# Antibody variants against prepilin peptidase dependent protein B

The surface this antibody Fv covered on prepilin peptidase dependent protein B, from Alteromonadaceae, ran from a helical face across strand residues to neighbouring loops. It mixed aromatic and aliphatic side chains with acidic and basic ones. Every structure and verdict on binding here came from computation, and none was checked by experiment.

Target sequence: MACALSGLLISIVASYAAKSHVALSSLQHATSLEEDMRALKSTISQQLGRAGFIEEANILSPFIALSSGHSPASNVALGERSTEPSNSCITFAYDKNKDGAISQSQGELFGFRLNNKAIEYRVNGNTCEQGGWFDLTDPETLSVTQFSANRIHKGSWGSAYEIKISLQSIIDTEVQSHESFIVEVPNDG

Starting antibody: VH: EVQLVQSGAEVKKPGSSVKVSCKASGGIDDNTFISWVRQAPGQGLEWMGGILPLFDRANYAQKFQGRVTITADESTSTAYMELSSLRSEDTAVYYCARLSFPPDEGISWGQGTLVTVSS VL: NFMLTQPHSVSESPGKTVTISCTRSSGSIGDDDIYWYQQRPGSAPTTVIYRNSNRPSGVPDRFSGSIDSSSNSASLTISGLKTEDEADYYCQSIRISSTNNVFGGGTKLTVL

HC and LC mark the antibody's heavy and light chains, each numbered sequentially rather than by an antibody scheme. Each design was made from, and compared with, the best so far, called the baseline.

1. HC L54Q was predicted to bind far worse. In CDR-H2, the leucine had rested against target Thr43, Gln47 and Tyr121, with a backbone hydrogen bond to Thr43. The variant could not be placed reliably, perhaps because a polar amide poorly replaced that nonpolar packing.

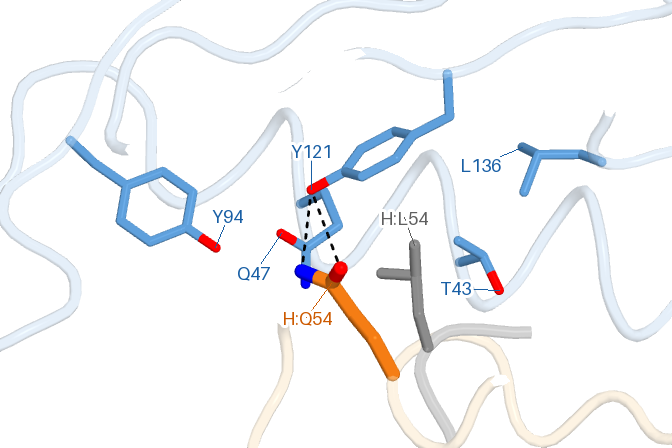
HC L54Q near target Thr43, Gln47 and Tyr121, with the old side chain gray, the new one orange and target residues blue. Throughout, dashed lines are the polar contacts of just the one model drawn; the discussion ignores those that don't recur across predictions.

2. LC R95T made the modelled interaction much weaker. The CDR-L3 arginine had formed salt bridges with Asp135 and Asp138 in an acidic target loop. Threonine has neither the charge nor the reach, which probably explains why no convincing complex emerged.

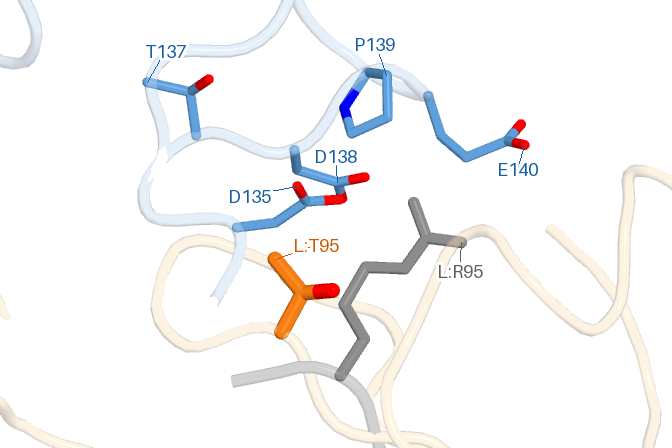
LC R95T beside target Asp135 and Asp138.

3. HC D56Y was predicted to be damaging. The CDR-H2 aspartate had made a backbone hydrogen bond to target Arg38. The variant's placement was uncertain, and that backbone contact alone did not explain the loss.

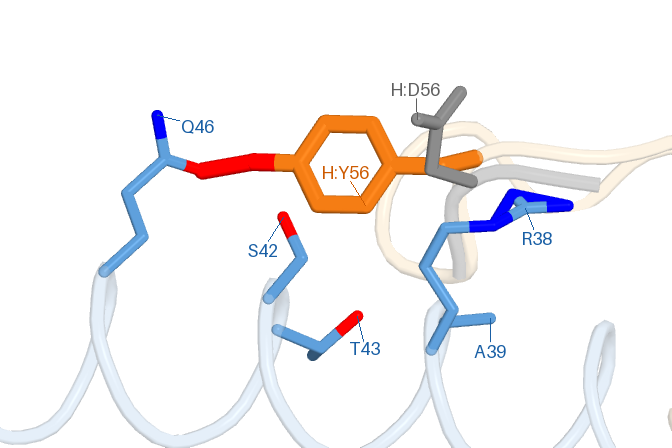
HC D56Y near target Arg38, Ala39 and Ser42.

4. HC P102S/LC D31N was predicted to bind far better and became the baseline. In CDR-H3, proline's packing against target Val123 and Asn124 gave way to serine's light contact with Gln106, Gly107 and Val123. In CDR-L1, asparagine removed a negative charge near target Glu140. Elsewhere, HC Asn31 gained a hydrogen bond to the target's Gly107 backbone, and HC Leu54 and Phe55 packed more extensively. Less repulsion and a freer loop were both plausible causes.

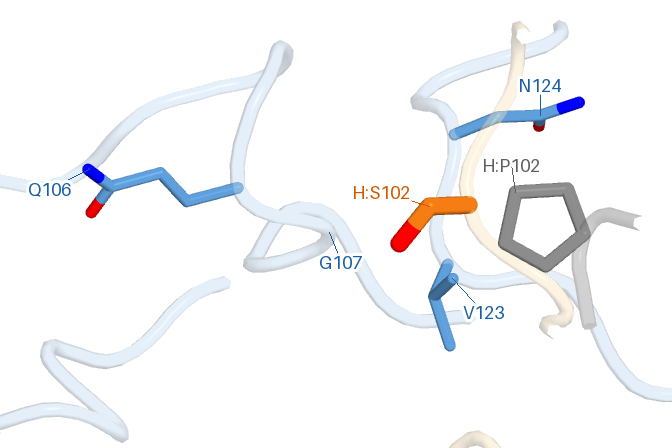
HC P102S near target Gln106, Gly107, Val123 and Asn124.

5. HC D29L/S102G was predicted to destabilize the complex severely. HC Asp29, in CDR-H1, had formed a salt bridge with target Lys96, while HC Ser102 had only grazed the surface. No reliable arrangement was found; the lost charge, glycine's flexibility or both may have mattered.

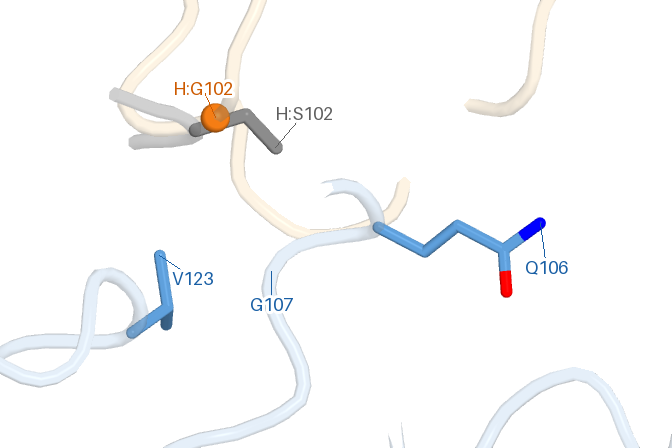
HC S102G near target Gln106, Gly107 and Val123.

6. With HC S102R/LC I96F, the modelled interaction got weaker. Arginine reached beyond serine, packing against target Gly107, Phe110 and Tyr121 and adding hydrogen bonds. Phenylalanine kept isoleucine's contact with target Phe134, but neighbouring LC Ser97 lost its packing against target Leu136. The bulkier pair may have disturbed the fit despite the new contacts.

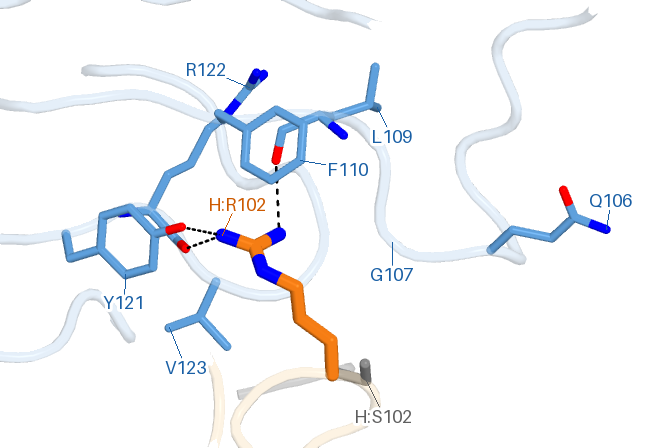
HC S102R among target Gly107, Phe110 and Tyr121.

7. HC R57Y/LC R95H was predicted to be highly damaging. The HC arginine had paired with target Asp36 and the LC arginine with target Asp135. Tyrosine and a mostly neutral histidine would be unlikely to sustain those salt bridges, and the variant had no dependable binding geometry.

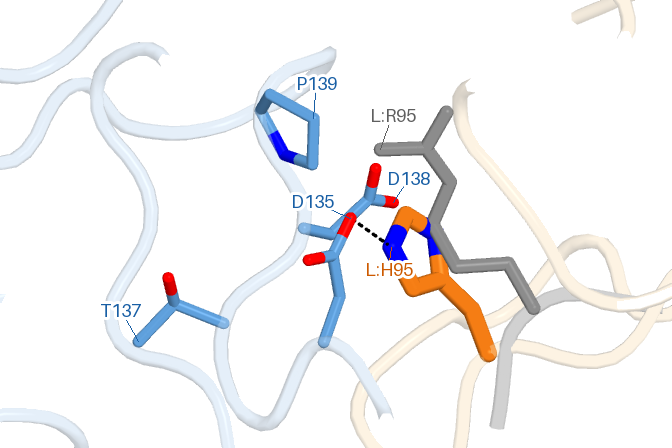
LC R95H beside target Asp135, Asp138 and Pro139.

8. HC N31W was predicted to be tolerated, with no gain, and was not kept. Asparagine had touched target Val123 and hydrogen-bonded to the Gly107 backbone. Tryptophan spread across target Gln47, Phe110, Phe112, Tyr121 and Val123 and hydrogen-bonded to Tyr94. However, HC Leu54, Phe55 and Phe101 each lost some packing, so gains and losses may have cancelled.

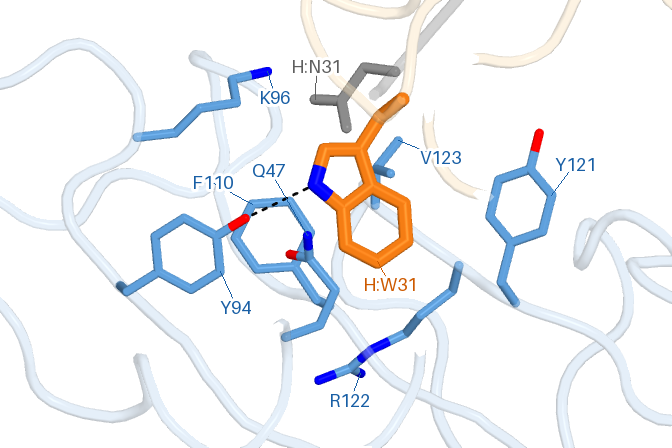
HC N31W among target Gln47, Tyr94, Phe110 and Tyr121.

9. HC L54S/LC S98N greatly weakened the modelled interaction. The leucine had by now been touching target Leu136 as well as Thr43, Gln47 and Tyr121, whereas LC Ser98 had only brushed target Asp138. The variant could not be positioned with confidence. Losing leucine's bulk was the likelier cause, though the pair left that unproven.

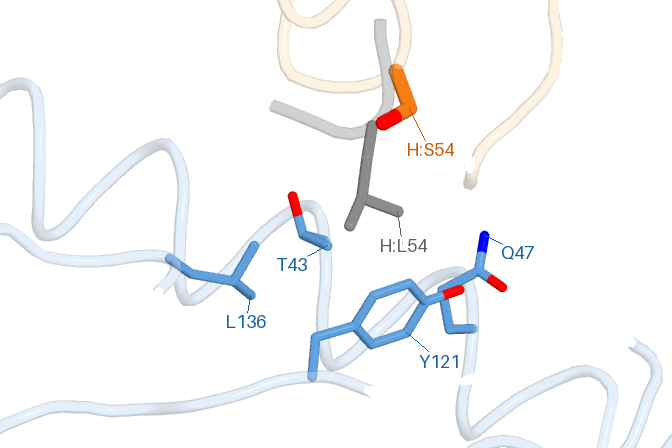
HC L54S, laid onto the earlier design's pose, near target Thr43, Gln47, Tyr121 and Leu136.

10. HC L54I was predicted to bind much worse. Isoleucine kept the backbone hydrogen bond but lost packing against target Thr43 and Leu136. Farther away, hydrogen bonds to the target's Gly107 and Gly132 backbones disappeared. Isoleucine branches closer to the backbone than leucine does, so shape seemed to matter here as well as hydrophobicity.

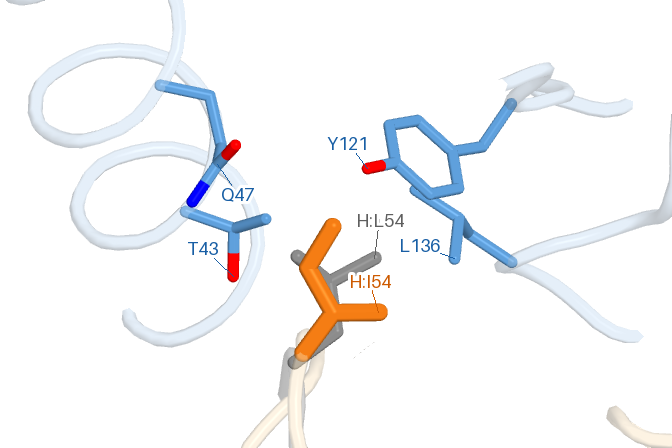
HC L54I near target Thr43, Gln47, Tyr121 and Leu136.

11. HC F101L/LC S97D was predicted to destabilize the complex strongly. Leucine retained phenylalanine's contacts with target Tyr121 and Phe134. LC Ser97, however, had hydrogen-bonded to the backbone of target Asp135, Thr137 and Asp138. Aspartate gave up those bonds and sat near target Asp36, suggesting that a useful hydroxyl had been traded for repulsion.

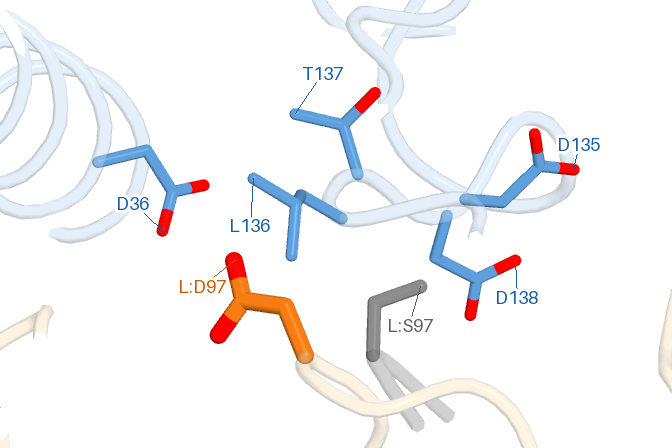
LC S97D near target Asp36 and the loop from Asp135 to Asp138.

12. HC D30E/F101L strengthened the modelled interaction and became the baseline. In CDR-H1, glutamate kept aspartate's hydrogen bond to target Gln47 and added salt bridges with Arg50 and Lys96, while HC Asp29 lost its own bridge to that lysine. Leucine again preserved the contacts with target Tyr121 and Phe134. Glutamate's extra reach was a plausible explanation, although neither replacement was tested alone.

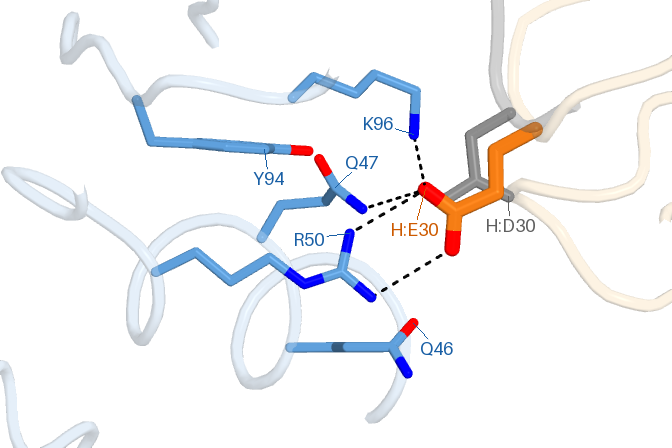
HC D30E near target Gln47, Arg50 and Lys96.

13. HC L101W was predicted to be very damaging. Tryptophan added target Val123 to leucine's contacts with Tyr121 and Phe134. Meanwhile, HC Glu30 and Ser102 lost their hydrogen bonds to target Gln47 and Gly107, respectively, and HC Asn31 stopped packing against target Tyr121. The large ring may have displaced the surrounding loops.

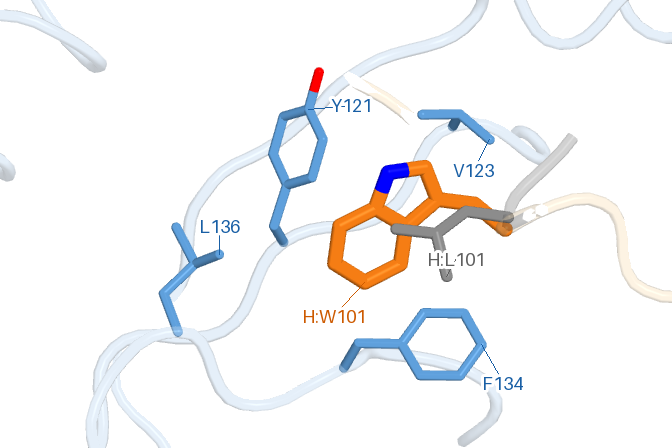
HC L101W near target Tyr121, Val123 and Phe134.

14. HC F55M was predicted to be advantageous and was carried forward. Methionine kept phenylalanine's contacts with target Ala39, Leu40 and Leu136 and added Thr43. HC Leu54 regained target Leu136, and LC Arg51 hydrogen-bonded to the target's Gly132 backbone. A flexible nonpolar chain probably followed the helix surface better than a rigid ring.

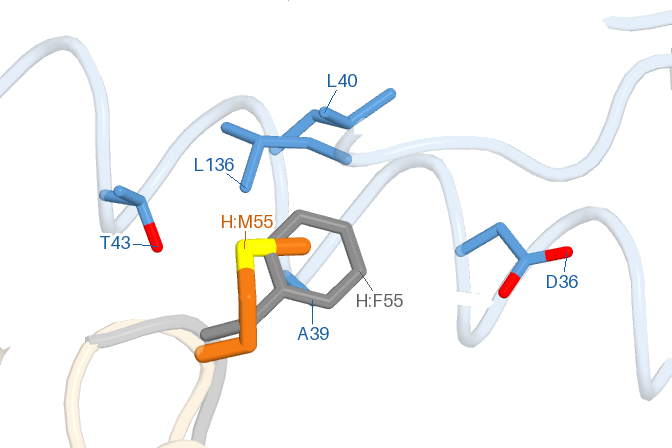
HC F55M among target Ala39, Leu40, Thr43 and Leu136.

15. HC L101F/S102R left the modelled interaction essentially unchanged, and the baseline stood. Phenylalanine met target Tyr121 and Phe134 as leucine had. Arginine exchanged serine's hydrogen bond to the target's Gly107 backbone for one to that of Gln106. Contacts in CDR-H1 were both gained and lost, apparently an even trade.

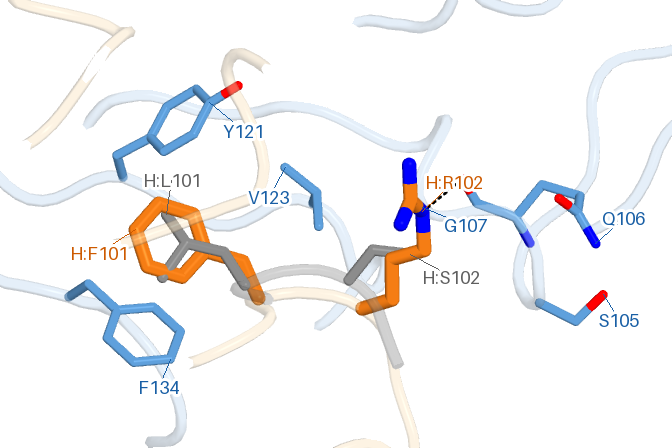
HC L101F/S102R near target Gln106, Gly107, Tyr121 and Phe134.

16. HC L54I/S102L was predicted to bind worse. Isoleucine again missed target Leu136, and the new leucine, lacking a hydroxyl, lost serine's hydrogen bond to target Gly107 and only skimmed the surface. HC Glu30 also lost its bond to target Gln47. Either replacement could have contributed, though isoleucine had already fared poorly alone.

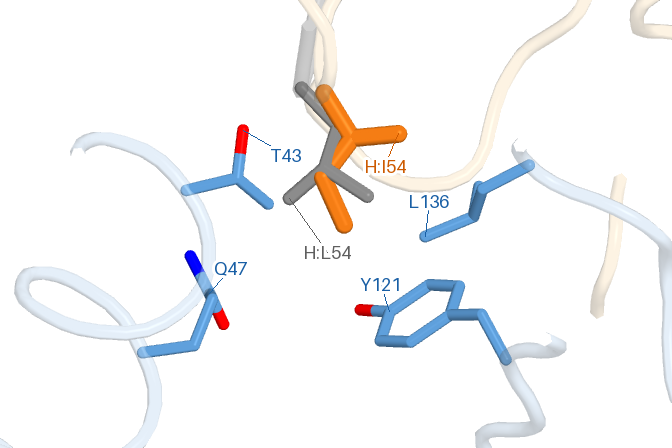
HC L54I beside target Thr43, Gln47, Tyr121 and Leu136.

17. HC D29E/LC S98K was predicted to bind about as well as the baseline and was not adopted. Glutamate made looser contact with target Lys96 than aspartate had. Lysine, replacing a marginal serine, lay against target Asp138 and formed a salt bridge with Glu140. HC Arg57 lost its bridge to target Asp36, possibly offsetting that gain.

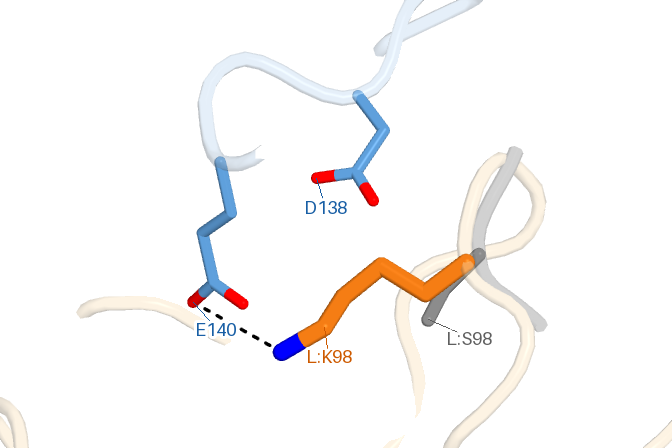
LC S98K beside target Asp138 and Glu140.

Design 14 was the best overall, carrying HC D30E/F55M/F101L/P102S and LC D31N. Its interface was modelled with confidence, and it was predicted to bind far better than the start.

Final antibody: VH: EVQLVQSGAEVKKPGSSVKVSCKASGGIDENTFISWVRQAPGQGLEWMGGILPLMDRANYAQKFQGRVTITADESTSTAYMELSSLRSEDTAVYYCARLSLSPDEGISWGQGTLVTVSS VL: NFMLTQPHSVSESPGKTVTISCTRSSGSIGNDDIYWYQQRPGSAPTTVIYRNSNRPSGVPDRFSGSIDSSSNSASLTISGLKTEDEADYYCQSIRISSTNNVFGGGTKLTVL

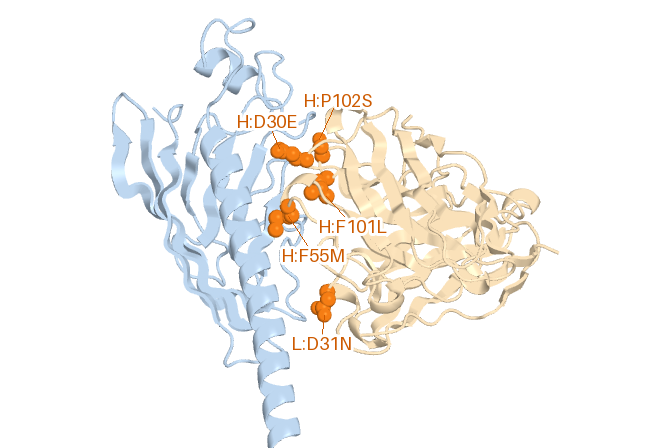
The final complex, with the target pale blue, the antibody pale orange and side chains that differ from the start as orange spheres.

Against this target, the predictions favored a closely fitted nonpolar centre: leucine at HC 54 against target Thr43, Tyr121 and Leu136, methionine at HC 55 along the helix, and leucine or phenylalanine at HC 101 against target Tyr121 and Phe134.

Around that centre, they favored complementary charges and small polar side chains. That meant arginines at LC 95 and HC 57 facing target aspartates, glutamate at HC 30 reaching target Arg50 and Lys96, a neutral residue at LC 31, and serines at LC 97 and HC 102 bonding to the target backbone. Of these, only LC 95 was tested alone.

The changes to avoid, by these predictions, were polar or beta-branched residues at HC 54, tyrosine at HC 56, tryptophan at HC 101, loss of the interface arginines and negative charge beside the target's acids. Larger side chains that added contacts brought no predicted benefit when other residues lost theirs.